Editing a minibinder against Deinococcus radiodurans ApaG

A phenylalanine on a strand of Deinococcus radiodurans ApaG lay at the heart of this site, where a strand, a loop and a helix of the 75-residue starting minibinder all met it.

Target sequence: MTSSPDITVSVQVHHLPAQSTPQRQLFAYFITIENNTDDSWKLLSRHWTITSGDGQQFTVEGEGVVGEQPLLAPGAQYTYNSFVTVDALPGRMEGHYVMGDAWGQTAQVPIPPFRLDIAPESGERLLN

Starting binder: QNYKEIIKAFKEKYPGYNIDIELSEDREAFYVTLEKDGKIEHAPIPRNHVSDSISDDELLELALGVVEFIIDRLQ

Predicted starting complex, target first:
């Protein structure tokens, strides 16, 4: 990790039970990317491995995120949301972004792995 | 089968929003744009984010549910 730029990624995830079936569980996730370096970095591509509750895996790769390749100036942050399904719970997502600087260097920026599951606060908390 | 009529009926449920939902030419995603009060959200629903085979009609259903989730979260 000694050569990785100081770019941090944080994730919040939500289960969408109303839009889910037992065979297709829908999750929304919110990503924040913060450039803590002195250089500008462009988000070039996303690379995900998604694991469903039965152990099956699939990958998602593509240019940019949500139709953009944002350029993050020093100290800037960028937030976006996206969606994924898994066919069994609990699932897991992990991956990285490929980022590029103005000098043509690229780096893989890791995304903290997170679970795709029904959480008590999101799915089981019912209030009068 | 006529997703344009389905989208039209859906948009009538949310008259305070400018909602655009279109299937891409390669049929690999529904592109979603949601606008209210000058704030624009883009929420493409790519087929490759879905864990299994999915028809256009099923992908549209997911896209509509995603729009509802976004609207609820913005309020």
């Amino acid at each position: 990790m000694t050569s990785s730029p100081d770019i941090t990624v944080s994730v919040q995830v939500h289960h969408l039970p109303a839009q889910s079936t037992p065979q297709r569980q829908l999750f929304a996730y919110f990503i924040t990317i913060e450039n803590n370096t002195d250089d500008s970095w462009k988000l070039l591509s996303r690379h995900w491995t998604i694991t469903s509750g039965d152990g099956q895996q699939f990958t998602v790769e593509g240019e940019g995120v949500v139709g953009e390749q944002p350029l993050l100036a020093p100290g800037a942050q960028y937030t976006y949301n996206s969606f994924v399904t898994v066919d069994a719970l609990p699932g897991r997502m992990e991956g990285h972004y490929v980022m590029g600087d103005a000098w043509g260097q690229t780096a893989q920026v890791p995304i903290p792995p997170f679970r795709l599951d029904i959480a008590p606060e999101s799915g089981e908390r019912l209030l009068n | 089968q006529n997703y344009k009529e389905i989208i039209k009926a859906f948009k009538e449920k949310y008259p305070g929003y400018n909602i655009d939902i279109e299937l891409s030419e390669d049929r690999e995603a529904f592109y979603v744009t949601l606008e209210k009060d000058g704030k624009i959200e883009h929420a493409p629903i790519p087929r490759n984010h879905v864990s299994d085979s999915i028809s256009d009609d099923e992908l549209l259903e997911l896209a509509l549910g995603v729009v509802e989730f976004i609207i609820d979260r913005l309020q």

All structures and outcomes here were computed predictions, plausible but untested by experiment.

1. The first mutant changed binder Pro46 to Tyr, His49 to Asn and Leu62 to Tyr. Pro46 had no steady contact, Leu62 only grazed the surface, and His49 touched target Arg46, Val60, Phe83 and Thr85. The mutant was predicted to associate far more readily than the starting binder and became the best design so far. Tyr46 packed against target Arg46 and hydrogen-bonded to the backbone of target Val66, while Asn49 bonded to target Tyr29. Tyr62 bonded to target Arg24 and covered Leu26, Phe83 and Thr85. The tyrosines probably filled unused surface, though no edit was tested alone.

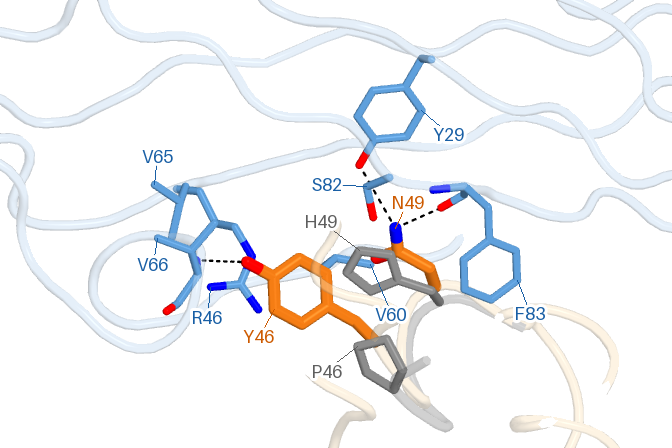
His49 to Asn and Pro46 to Tyr near target Tyr29, Arg46, Val66 and Phe83, with old side chains gray, new ones orange and target residues blue. In every panel, a dashed line is a polar contact in that particular model; only those that persist from model to model count as bonds in the text.

2. Binder Phe69 went to Gln and Arg73 to Lys, both on the second helix. Phe69 had rested against target His14, Leu16 and Ala28, and Arg73 against target Phe30. Think of this pair as a large downgrade to predicted binding. No reliable pose emerged, so I could only suspect that a polar amide was a poor substitute for a ring on this largely nonpolar patch.

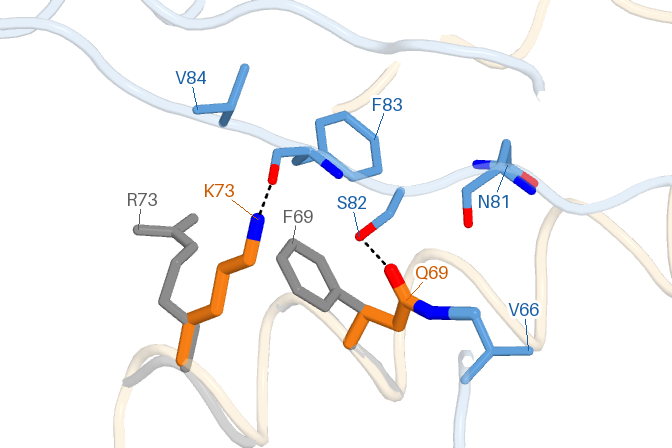
Phe69 to Gln and Arg73 to Lys, with the old binder laid onto the new pose, near target Val66, Asn81 and Phe83.

3. Binder Pro44 went to Leu, Gly65 to Ser and Phe69 to Thr. Pro44, on the third strand, had touched target Val66, Tyr80 and Ser82, and Gly65 had brushed target Leu16 and Gln19, beside Phe69's patch. My reading of the prediction was that these edits greatly weakened binding. The binder could not be placed with confidence. Losing the ring again was a plausible cause, but either companion edit could have contributed.

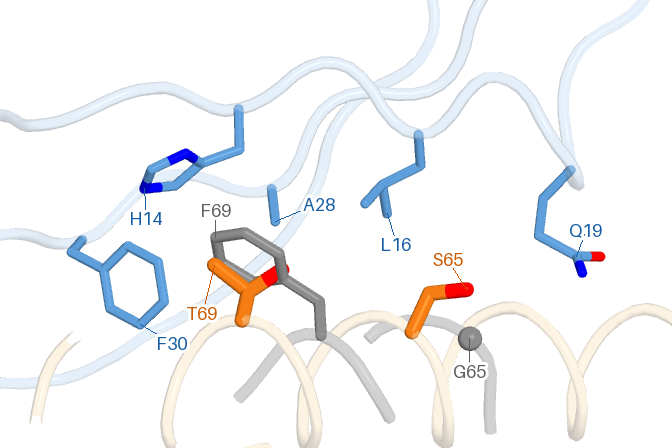
Phe69 to Thr and Gly65 to Ser near target His14, Leu16, Gln19, Ala28 and Phe30.

4. Binder Ile54 went to Val in the loop and Gly65 to Ala in the second helix. Ile54 had only skimmed target Arg24, as Gly65 had target Leu16 and Gln19. The computed verdict was an improvement in binding, and both edits were carried forward. Ala65 now packed against target Gln19, while Val54 remained marginal. Alanine's methyl may have filled a small gap and steadied the helix, though its share was not isolated.

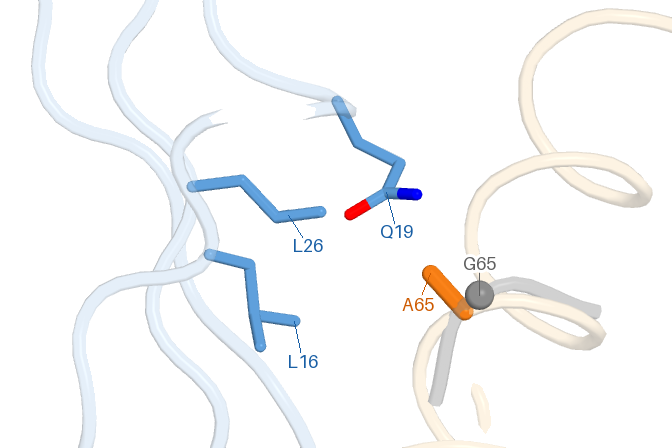
Gly65 to Ala near target Leu16, Gln19 and Leu26.

5. Binder Glu41 went to Asp, Ser51 to Pro and Phe69 to Leu. Glu41 had hydrogen-bonded to target Asn81, Ser51 had engaged target Phe58, Thr85 and Asp87, and Phe69 had covered target His14, Ala28, Tyr29 and Phe30. I'd call this mutant a heavy loser in predicted binding. The shorter Asp41 lost its partner, and Pro51, lacking both hydroxyl and backbone NH, merely grazed target Thr85. Leu69 still reached target His14, Leu16 and Phe30, so the lost polar contacts may have mattered as much as the ring.

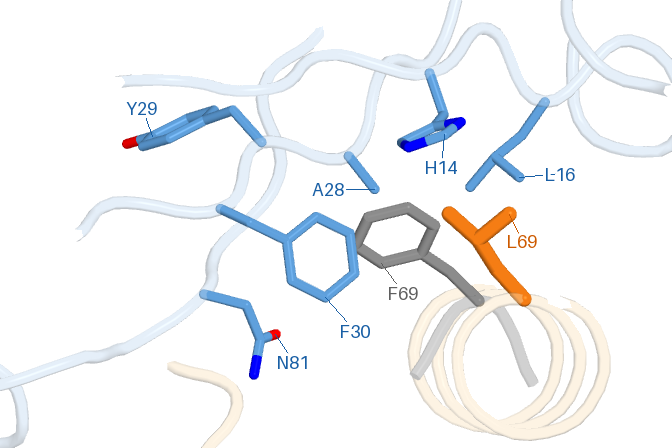
Phe69 to Leu near target His14, Leu16, Ala28 and Phe30.

6. Binder Glu41 went to Leu, Val50 to Phe and Phe69 to Arg. Glu41 had bonded to target Asn81, Val50 had sat against target Arg24, Phe83 and Thr85, and Phe69 had occupied its usual patch. All told, the mutant was predicted to bind far more weakly than the best design so far. Without a trustworthy pose, a lost hydrogen bond, a crowded loop and a charge on nonpolar surface all remained possible explanations.

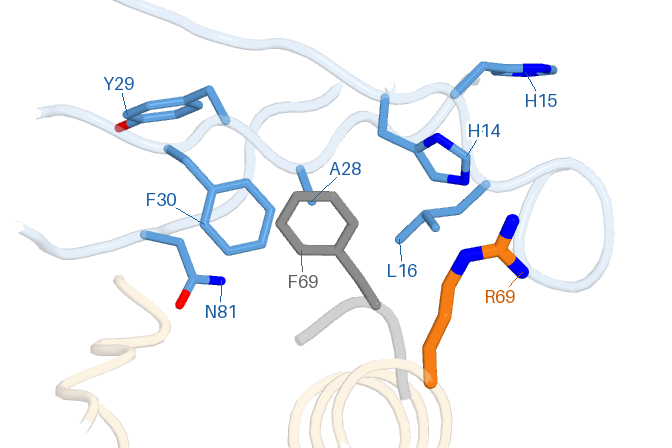
Phe69 to Arg near target His14, Leu16, Ala28 and Phe30.

7. Binder Asp52 went to Glu and Asp72 to Lys. Asp52 had sat in the loop near the like charge of target Asp87, while helical Asp72 had no steady partner. In the model, this mutant probably associated less readily than the best design so far. The longer Glu52 formed a salt bridge with target Arg24 but stayed near Asp87, and Lys72 found no lasting contact. Binder Phe69 shifted from target Tyr29 and Phe30 toward Leu16, but the contacts offered no clear explanation.

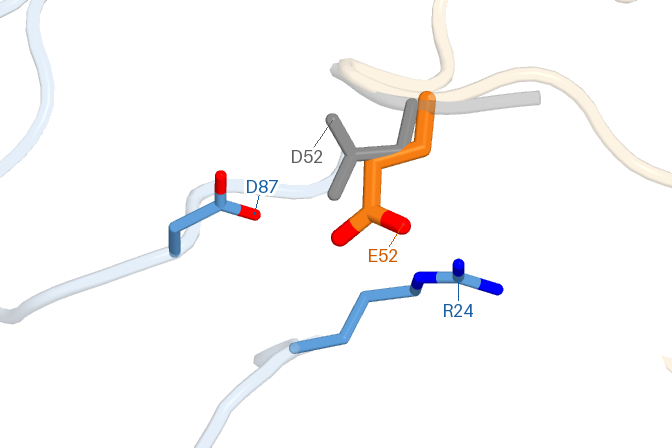
Asp52 to Glu near target Arg24 and Asp87.

8. Binder His42 went to Lys and Asp52 to Glu. His42, on the third strand, had leaned on target Val66 and paired backbone to backbone with target Asn81; Asp52 had neighbored target Asp87. Think of this combination as a steep downgrade to modelled binding. Lys42 gained a salt bridge with target Glu68 but lost that backbone pairing, Glu52 had no steady contact, and binder Asn49 lost its bond to target Tyr29. The new charge pair apparently could not make up for a less well seated strand.

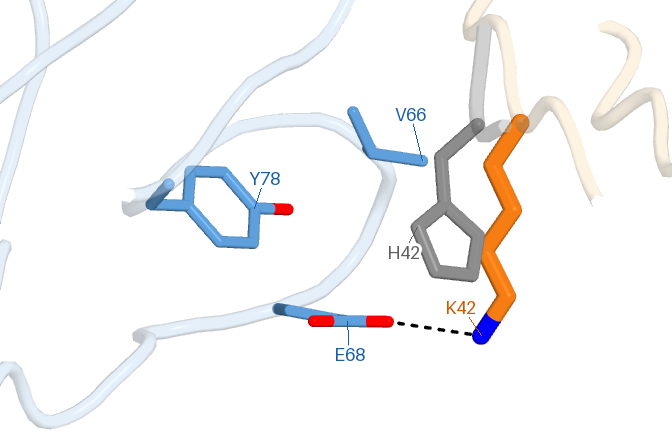
His42 to Lys near target Val66, Glu68 and Tyr78.

9. Binder His42 went to Lys, Pro44 to Gly and Asp52 to Glu. His42 and Asp52 began as before, and Pro44 had lain against target Val66 and Tyr80, with a backbone bond to Ser82. My reading of the prediction was that this trio strengthened binding, and it became the best design so far. Lys42 and Gly44 both paired with the backbone of target Asn81, while Lys42 bridged to target Glu68 and Glu52 to target Arg24. Only Gly44 distinguished this mutant from the previous one, so it made the difference in this background. Glycine has the backbone NH that proline lacks, and probably let the strands pair more closely.

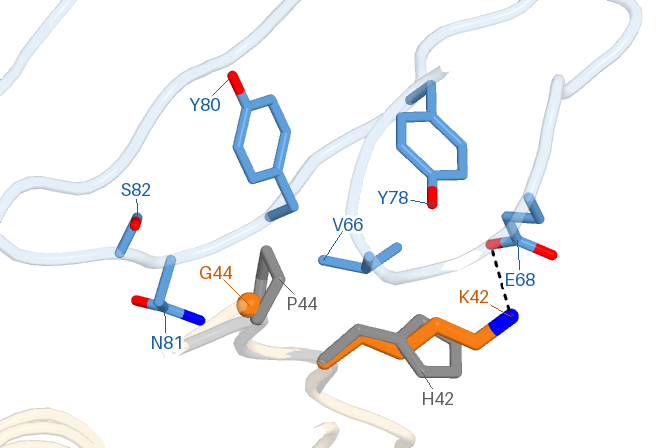
His42 to Lys and Pro44 to Gly near target Val66, Glu68, Tyr80, Asn81 and Ser82.

10. Binder Asn48 went to Met, Val50 to Leu and Tyr62 to Ser. Asn48 had hovered around target Val60, Val50 had touched target Arg24 and Phe83, and Tyr62 had engaged target Arg24, Leu26 and Phe83. The computed verdict was a severe impairment of binding. Met48 reached target Val60 and Leu50 moved to target Thr85, while Ser62 kept only target Phe83. I suspected the loss of tyrosine's reach, although the rearranged loop could also have been responsible.

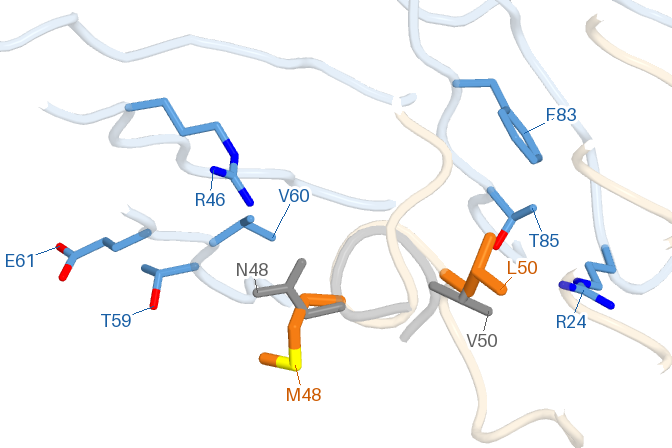
Val50 to Leu and Asn48 to Met near target Arg24, Val60, Phe83 and Thr85.

11. Binder Ser51 went to Gly and Leu64 to Ile. Ser51 had touched target Phe58 and hydrogen-bonded to Asp87; helical Leu64 had no steady contact. I'd call the pair neutral for predicted binding, and it was not kept. Gly51 only brushed target Phe58 and Thr85, and Ile64 stayed uninvolved. Either the serine's contacts were worth little, or new ones, such as binder Leu59 against target Phe83, compensated.

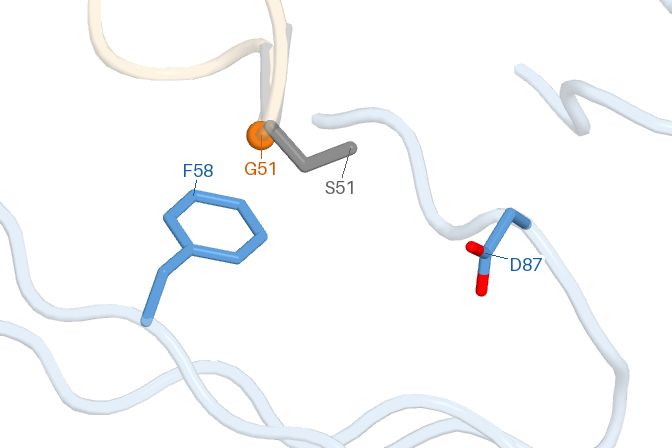
Ser51 to Gly near target Phe58 and Asp87.

12. Binder Ser24 went to Thr and Ser51 to Gly. Ser24, in a loop, had no regular partner, while Ser51 had met target Phe58 and Asp87. All told, the mutant was predicted to bind about as strongly as the best design so far, which stayed in place. Thr24 made no steady contact and Gly51 grazed target Phe58, again suggesting that the side chain of Ser51 was dispensable.

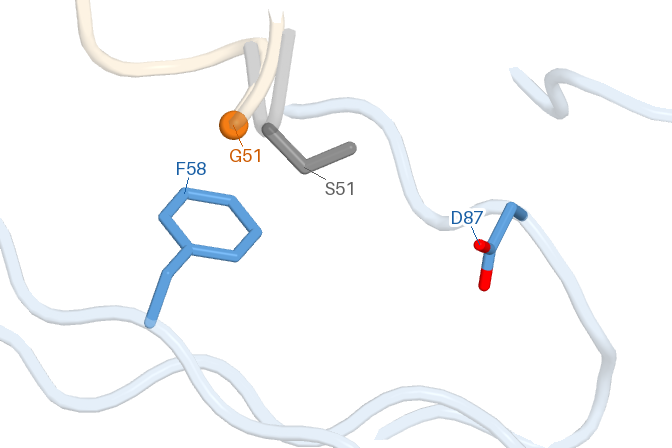
Ser51 to Gly in this mutant, beside target Phe58 and Asp87.

13. Binder Asn2 went to Arg, Tyr31 to Leu and Asn48 to Ala. Asn2, on the first helix, had no steady contact; Tyr31, on the second strand, had covered target Val66 and Gly67; and Asn48 had only skimmed the surface. The mutant was predicted to associate about as readily as the best design so far and was not adopted. Arg2 remained uninvolved, Ala48 touched target Val60, and Leu31 kept the tyrosine's contacts, so nonpolar bulk seemed sufficient there.

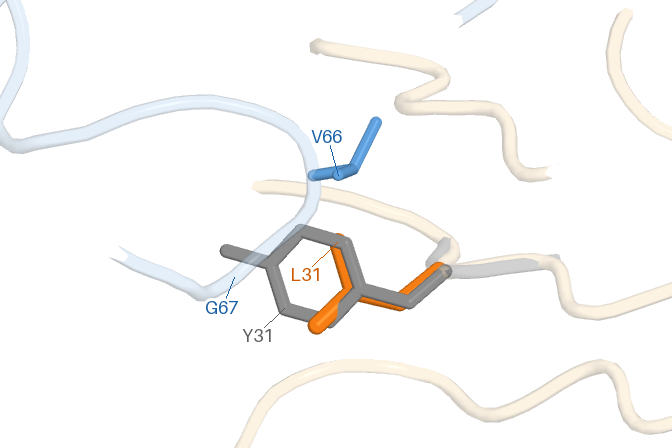
Tyr31 to Leu near target Val66 and Gly67.

14. Binder Lys42 went to Gln, Tyr46 to Asp and Val66 to Tyr. Lys42 had bridged to target Glu68, Tyr46 had lain against target Arg46, and both had contacted target Val66. The binder's own Val66 had grazed target Asn81, Ser82 and Phe83. Think of these edits as a major downgrade to expected binding. Gln42 hydrogen-bonded to target Glu68, Asp46 bridged to target Arg46, and Tyr66 engaged target Asn81 and Phe83. However, both edited strand residues let go of target Val66, and binder Glu41 lost target Asn81, which may have outweighed the gains.

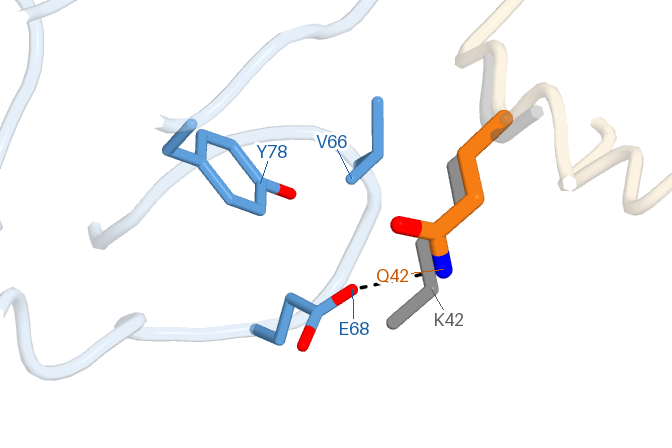
Lys42 to Gln near target Val66, Glu68 and Tyr78.

The best design overall was mutant 9, predicted to bind far better than the start. It carried His42 to Lys, Pro44 to Gly, Pro46 to Tyr, His49 to Asn, Asp52 to Glu, Ile54 to Val, Leu62 to Tyr and Gly65 to Ala.

Final binder: QNYKEIIKAFKEKYPGYNIDIELSEDREAFYVTLEKDGKIEKAGIYRNNVSESVSDDELLEYALAVVEFIIDRLQ

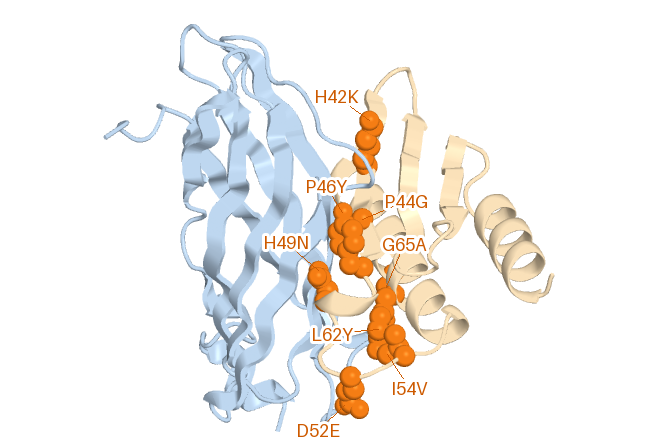
The whole final complex, with the target pale blue, the binder pale orange and side chains that differ from the start as orange spheres.

The predictions favored a binder strand paired with the backbone of target Asn81, with Gly44 accompanying the Lys42 that reached target Glu68, and Tyr46 spanning target Arg46 and Val66. Around target Phe83, they favored binder Ile45, compact Asn49 and Val50, and a long, hydrogen-bonding aromatic at position 62. On the binder's helix, they favored a small Ala65 against target Gln19 and an aromatic Phe69 over target His14 and Ala28. Every mutant that replaced Phe69 fared far worse, though each carried other edits. The binder tolerated Leu31, Ala48 and Gly51. The changes to avoid were those that gave up backbone pairing or aromatic packing at positions 46, 62 and 69, even when a new salt bridge came in exchange.